The starting design was a 66-residue helical minibinder set against the B5 domain of the phenylalanine--tRNA ligase beta subunit from Chlamydia abortus. All structures and binding outcomes here were computed by a predictive model, not measured.

Target sequence: PPSPTLTLRTEMVERVLGVPLSHSQVHEELASLGFTVTPQDQGSLSVQVPAYRHDIREEIDLVEEMCRTQPWKIEKKKA

Starting design: SSEVEIVEVLFETFKRLLKKGEIANMRMVVNQLRDFSENAPDPKGRKLALTYYKIALKALKEAEAQ

Modelled complex:
């Protein structure tokens, strides 16, 4: 199937992960992972998935990617 | 509500991490589910978060015991 372009809601990512993440931090992180990222209105990002990432089909796949990178790179918020 | 959606995303993320055996990340998500169960402003979100927290915590403890 063709590589999708997905909308990622950055406020939702921050709330899911429970860490302070700005719109630009999410943008930079995804770009560093090889996604083509452009801002959209309402604080969302348009994320073009590279052809070799067959595992990335939906917004939730991007949330999982952020979870994998953020808990190891940012001081953890205590429960 | 947006709280219910966030809780749904949290639990789906937990299930994916569980399949991959990512214990540290699973623990982070369990902590978030607990926080939502206690602090989310929406009662439906708090109730759902509590339900998922109990399920996720049990699965985490089982994974940690292996």
């Amino acid at each position: 199937p063709p590589s999708p372009t997905l909308t990622l809601r950055t406020e939702m990512v921050e709330r899911v992960l429970g860490v302070p993440l700005s719109h630009s931090q999410v943008h930079e992180e995804l770009a560093s992972l090889g996604f083509t990222v452009t801002p959209q209105d309402q604080g969302s990002l348009s994320v073009q998935v590279p052809a070799y990432r067959h595992d990335i089909r939906e917004e939730i796949d991007l949330v999982e990617e952020m979870c994998r990178t953020q808990p190891w790179k940012i001081e953890k918020k205590k429960a | 509500s947006s709280e219910v959606e966030i809780v749904e995303v949290l639990f789906e993320t937990f299930k994916r991490l569980l399949k991959k055996g990512e214990i540290a990340n699973m623990r982070m998500v369990v902590n978030q589910l607990r926080d939502f169960s206690e602090n989310a402003p929406d009662p439906k979100g708090r109730k759902l978060a509590l339900t998922y927290y109990k399920i996720a915590l049990k699965a985490l403890k089982e994974a940690e015991a292996q």

The binder's first helix supplied most of the interface. Its Ile6, Val9 and Leu10 covered a largely nonpolar target patch around Met12, Val16 and Ile60. Salt bridges flanked this patch: at one end, binder Glu3 and Glu5 paired with target Arg15 and Arg9, and at the other, binder Arg16 paired with Asp61 and Glu64, Lys20 with Glu64, and the loop residue Glu22 with Arg68. From the second helix, Asn25, Met28 and Gln32 also reached the target. Each variant was compared with the baseline, the best design up to that point.

With arginine 16 changed to lysine and glutamine 32 to aspartate, the binder ended up with far worse predicted binding. It could not be placed reliably on the target. Arg16 had bridged two target carboxylates, while Gln32 had hydrogen bonded to the backbone of target Arg15 and Val16. Lysine lacks arginine's broad, forked head, and aspartate lacks glutamine's hydrogen bond donor, so either substitution could have been responsible.

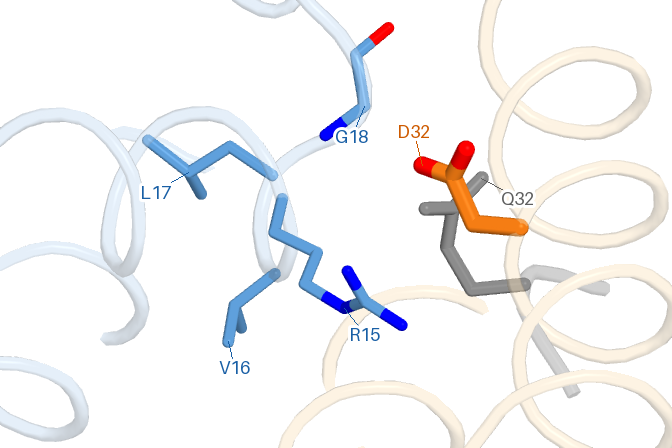
Glutamine 32 to aspartate, with the old side chain in gray, the new one in orange, and target Arg15, Val16, Leu17 and Gly18 in blue. Each close-up shows one of several predicted models, with close polar atoms joined by dashes; some don't hold up in repeat predictions, and the text doesn't count them.

The binder was next changed by glutamate 3 to aspartate and arginine 16 to valine, and what followed was a large predicted impairment. No trustworthy bound arrangement emerged. Aspartate kept the charge that Glu3 had offered target Arg15, but a short, neutral valine could not replace the salt bridges to target Asp61 and Glu64, making position 16 the likelier cause.

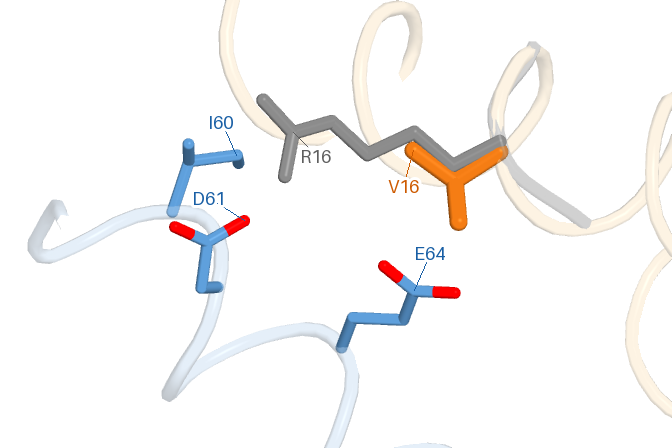
Arginine 16 to valine, overlaid on the baseline pose beside target Ile60, Asp61 and Glu64.

The model suggested that lysine 20 to isoleucine and alanine 24 to arginine left affinity far lower than before. Ile20 rested against target Arg68, removing a close pairing of positive charges but giving up the salt bridge to target Glu64. Binder Arg24 reached target Trp72, where alanine had made no lasting contact, and binder Glu22 stopped packing against Arg68. The new contacts apparently did not repay the losses.

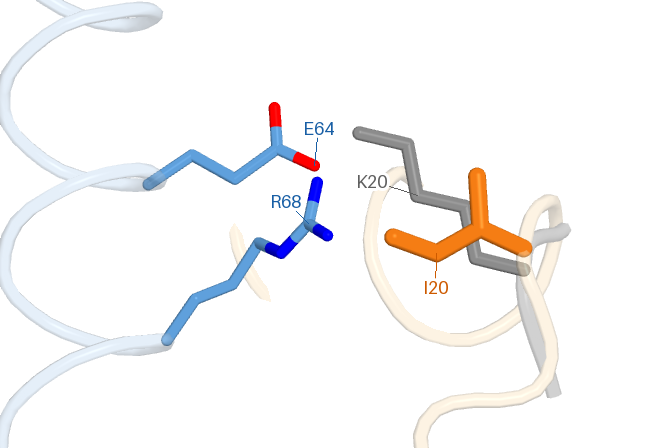
Lysine 20 to isoleucine, with target Glu64 and Arg68.

As for isoleucine 6 to alanine together with arginine 16 to aspartate, the binder was predicted to bind far worse, and its placement became uncertain. Alanine removed most of a side chain that had lain against target Met12, Arg15 and Val16. Aspartate put a negative charge where the target presented Asp61 and Glu64, so repulsion may have compounded the lost packing.

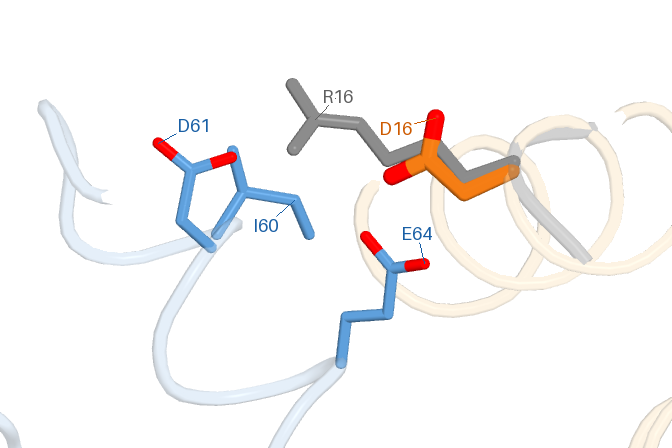
Arginine 16 to aspartate, superimposed on the baseline pose near target Ile60, Asp61 and Glu64.

Changing leucine 17 to glutamine and phenylalanine 36 to isoleucine severely impaired modelled binding, leaving no dependable pose. The original residues had only grazed target Cys67 and Arg15, respectively, so direct contacts did not explain the result. They may have helped hold the binder's own helices together.

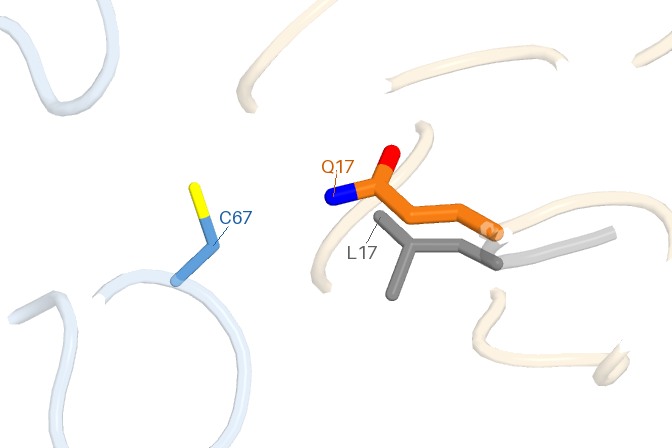
Binder leucine 17 to glutamine, beside target Cys67.

According to the model, serine 1 to isoleucine and methionine 28 to phenylalanine left affinity about where it was. Ser1 had lacked a steady partner, whereas Ile1 touched target Glu11 and Met12. Position 28 exchanged target Lys76 for target Leu17, a natural partner for a nonpolar ring. However, binder Asn25 left target Cys67, and Gln32 lost its hold on target Leu17 and the Arg15 backbone. Gains and losses may have cancelled, and the starting design remained the baseline.

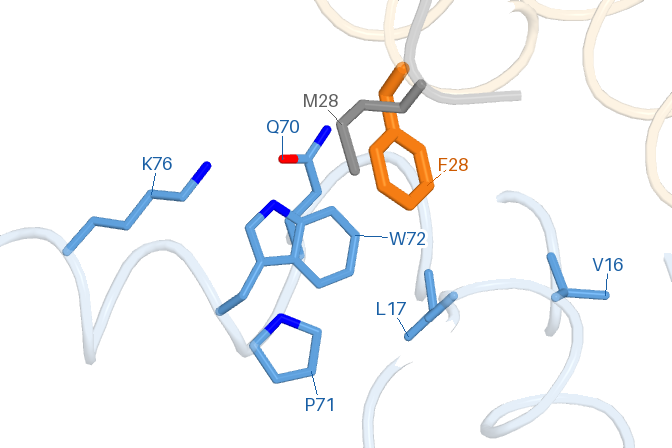
Methionine 28 to phenylalanine, among target residues including Val16, Leu17, Trp72 and Lys76.

With arginine 16 changed to lysine and lysine 20 to arginine, the binder ended up binding far worse in the prediction. The swap preserved net charge over target Asp61 and Glu64, yet the model found no convincing complex. Every variant lacking Arg16 had now behaved this way, suggesting that its reach and shape mattered, although it was never changed alone.

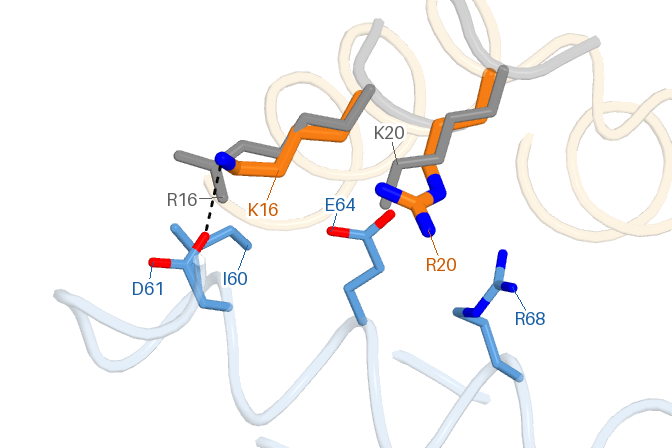
Arginine 16 to lysine and lysine 20 to arginine, with target Ile60, Asp61, Glu64 and Arg68.

The binder was then changed by isoleucine 6 to valine and methionine 28 to phenylalanine, and predicted binding was enhanced. The smaller Val6 still met target Met12, Arg15 and Val16, while Phe28 lay against target Leu17 and Lys73 instead of Lys76. As in the earlier Phe28 variant, binder Glu5 gained contact with target Met12, and Asn25 and Gln32 gave up contacts. Valine may have fitted better, or Ile1 may previously have masked a benefit of Phe28. Both substitutions entered the baseline.

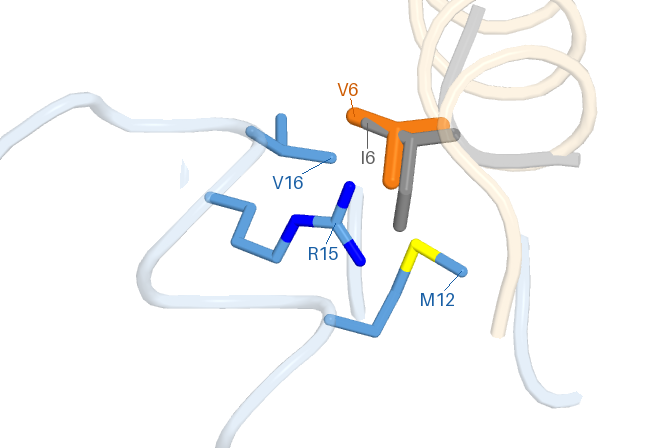
Isoleucine 6 to valine, against target Met12, Arg15 and Val16.

The model suggested that valine 6 to phenylalanine and threonine 13 to arginine left affinity much lower, with no well-defined binding position. Val6 had sat against target Met12, Arg15 and Val16, and Thr13 against target Cys67. Both replacements were much larger and one was charged, so crowding or the cost of burying a charge could have kept the helix from settling.

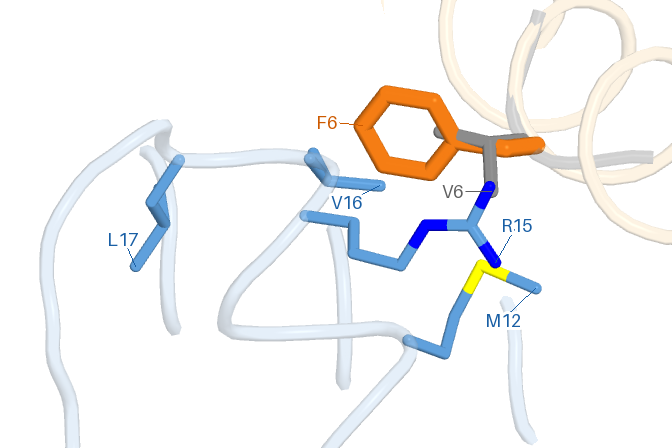
Valine 6 to phenylalanine, overlaid on the baseline pose with target Met12, Arg15, Val16 and Leu17.

As for glutamate 5 to glutamine with leucine 17 to valine, the binder came out far worse in computed binding and could not be positioned with confidence. Glu5 had touched target Met12 and formed a salt bridge with Arg9, which neutral glutamine could not reproduce. Binder Leu17 had only brushed target Glu64, but valine is less favorable in helices and may have added a structural cost.

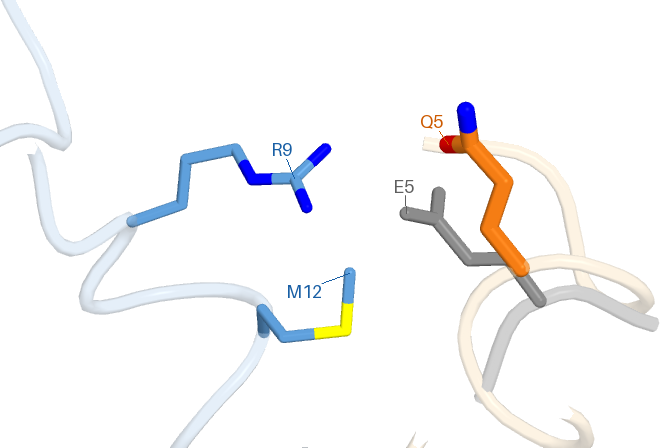
Glutamate 5 to glutamine, with target Arg9 and Met12.

Changing glutamate 3 to aspartate and threonine 13 to leucine brought a predicted enhancement of binding. Asp3 preserved the salt bridge to target Arg15. Leu13 kept threonine's contact with target Cys67 and also reached Glu64, plausibly because a longer, helix-friendly nonpolar side chain filled the space better. Elsewhere, binder Ser1 gained hydrogen bonds to target Glu11, and Arg16 renewed its salt bridge to Glu64. The two contributions could not be separated, and both substitutions were carried forward.

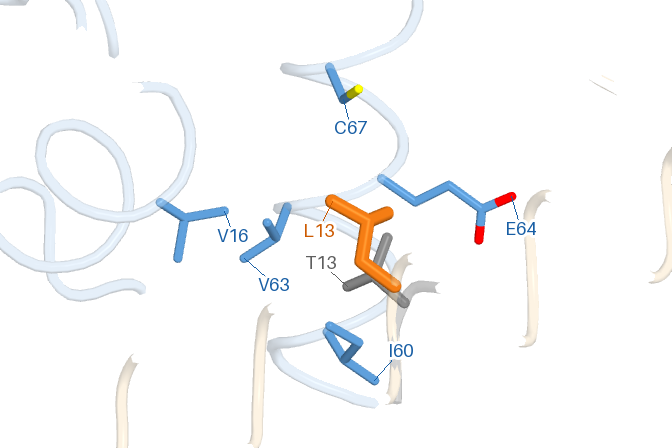
Threonine 13 to leucine, among target Val16, Ile60, Val63, Glu64 and Cys67.

In the model, serine 1 to isoleucine and threonine 51 to isoleucine left affinity lower than before. Ile1 packed against target Arg9, Glu11 and Met12 and kept a backbone hydrogen bond to Arg15, but serine's hydrogen bonds to Glu11 disappeared. Binder Arg16 also lost its bridge to target Glu64. Position 51, in the third helix, had no consistent target contact in either form, so the lost polar interactions offered the most direct explanation.

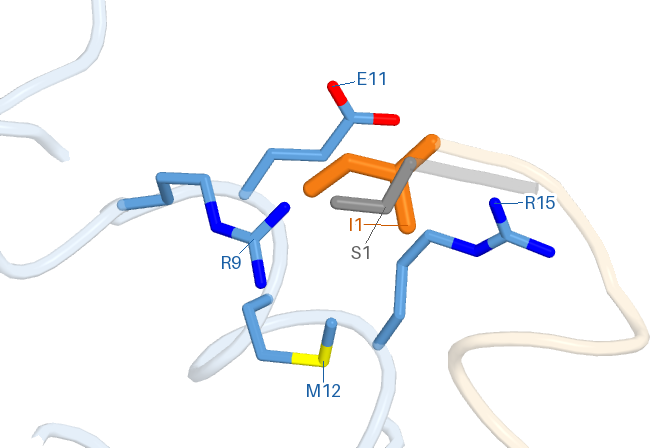
Serine 1 to isoleucine, with target Arg9, Glu11, Met12 and Arg15.

With valine 9 changed to isoleucine and leucine 13 to glutamate, the binder was expected to bind far worse, and its pose was unresolved. Val9 had contacted target Met12 and Val16, where extra bulk might have been awkward. The more probable problem was Glu13, which put a negative charge where leucine had lain against target Glu64 and Cys67.

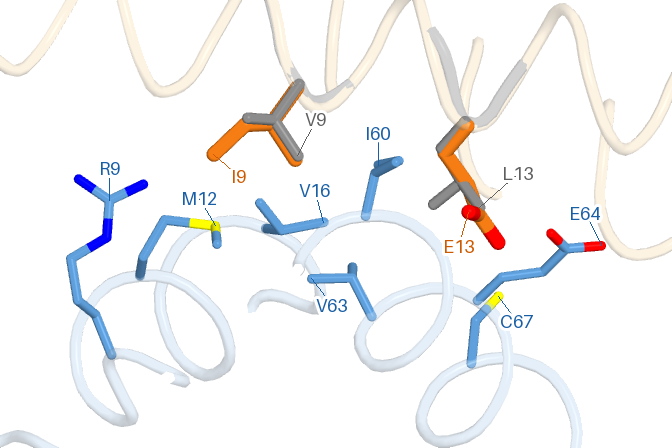
Valine 9 to isoleucine and leucine 13 to glutamate, superimposed on the baseline pose with target residues including Met12, Val16, Ile60, Glu64 and Cys67.

The binder was changed by leucine 17 to phenylalanine and lysine 44 to arginine, and stronger predicted binding followed. In this baseline, binder Leu17 had no persistent target contact, whereas Phe17 spread across target Glu64, Cys67 and Arg68. An aromatic ring can pack against sulfur and against the carbon stems of charged side chains. Binder Val9 and Leu13 both gained target Ile60 while releasing Val16 and Cys67, respectively. Position 44 stayed off the interface, making Phe17 the likelier contributor, though it was not tested alone. Both substitutions joined the baseline.

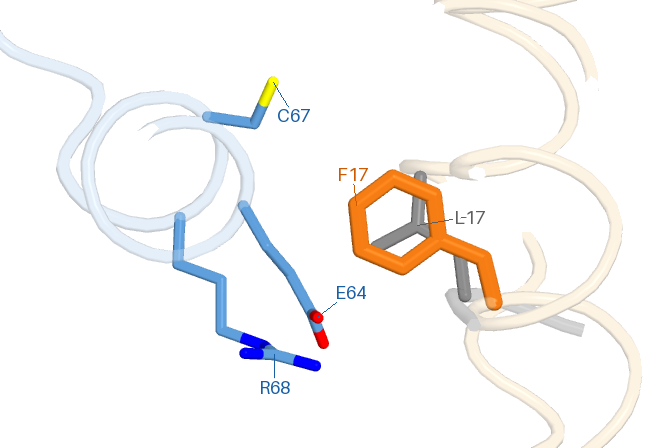
Binder leucine 17 to phenylalanine, against target Glu64, Cys67 and Arg68.

The model suggested that valine 6 to phenylalanine and glutamate 22 to tyrosine lowered affinity. Phe6 kept contact with target Arg15 but traded Met12 for Val16, and binder Leu13 shifted from target Ile60 to Val16. Tyr22 leaned on target Arg68 without replacing the salt bridge. Either disturbance could have been costly. Because Phe6 allowed a defined pose here, Arg13 may have contributed to the earlier loss of one, although the baselines differed.

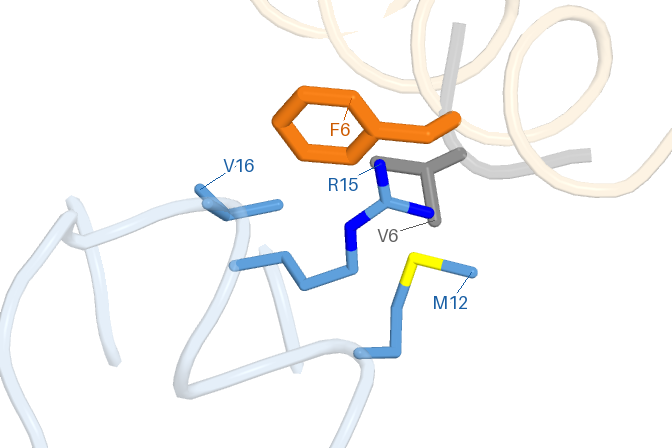
Valine 6 to phenylalanine, beside target Met12, Arg15 and Val16.

As for serine 1 to isoleucine with asparagine 25 to serine, the binder ended up with far worse predicted binding. Ile1 again exchanged hydrogen bonds to target Glu11 for packing against Arg9, Glu11 and Met12. Asn25 had only skimmed target Cys67, Arg68 and Lys73, and Ser25 just reached Arg68. These contacts did not explain why the drop exceeded that of the previous Ile1 variant.

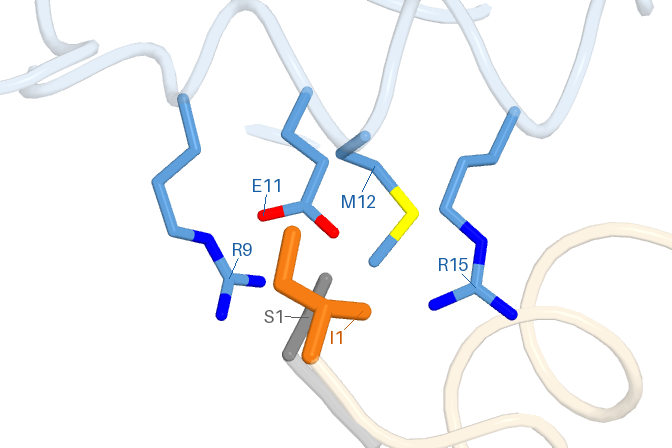
Serine 1 to isoleucine, near target Arg9, Glu11, Met12 and Arg15.

The best design overall was the baseline carrying Asp3, Val6, Leu13, Phe17, Phe28 and Arg44. It was predicted to bind far better than the starting design, and its interface was modelled with confidence.

Final design: SSDVEVVEVLFELFKRFLKKGEIANMRFVVNQLRDFSENAPDPRGRKLALTYYKIALKALKEAEAQ

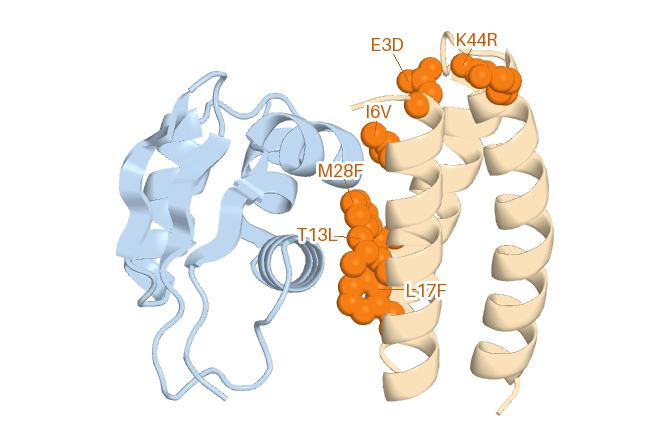
The final complex, with the target in pale blue, the binder in pale orange, and side chains that differ from the start as orange spheres.

For this target, the predictions favor a helix with a nonpolar stripe bordered by matched charges. Along the stripe, compact valines at binder positions 6 and 9 and leucines at 10 and 13 cover target Met12, Val16 and Ile60. An aromatic ring at 17 extends the stripe over target Glu64, Cys67 and Arg68. From the second helix, Phe28 meets target Leu17, and Gln32 hydrogen bonds to the target's Val16 backbone.

Around the stripe, the predictions favor acidic residues at binder positions 3, 5 and 22, facing target Arg15, Arg9 and Arg68. They also favor arginine at 16 for target Asp61 and Glu64, lysine at 20 for Glu64, and a small hydrogen bond donor at 1 for Glu11. Since substitutions came in pairs, each individual preference remains an inference. With that caution, the predictions argue against replacing Arg16, even with lysine, placing a charge at 13 or a bulky ring at 6, and trading the bordering salt bridges and hydrogen bonds for extra nonpolar contact.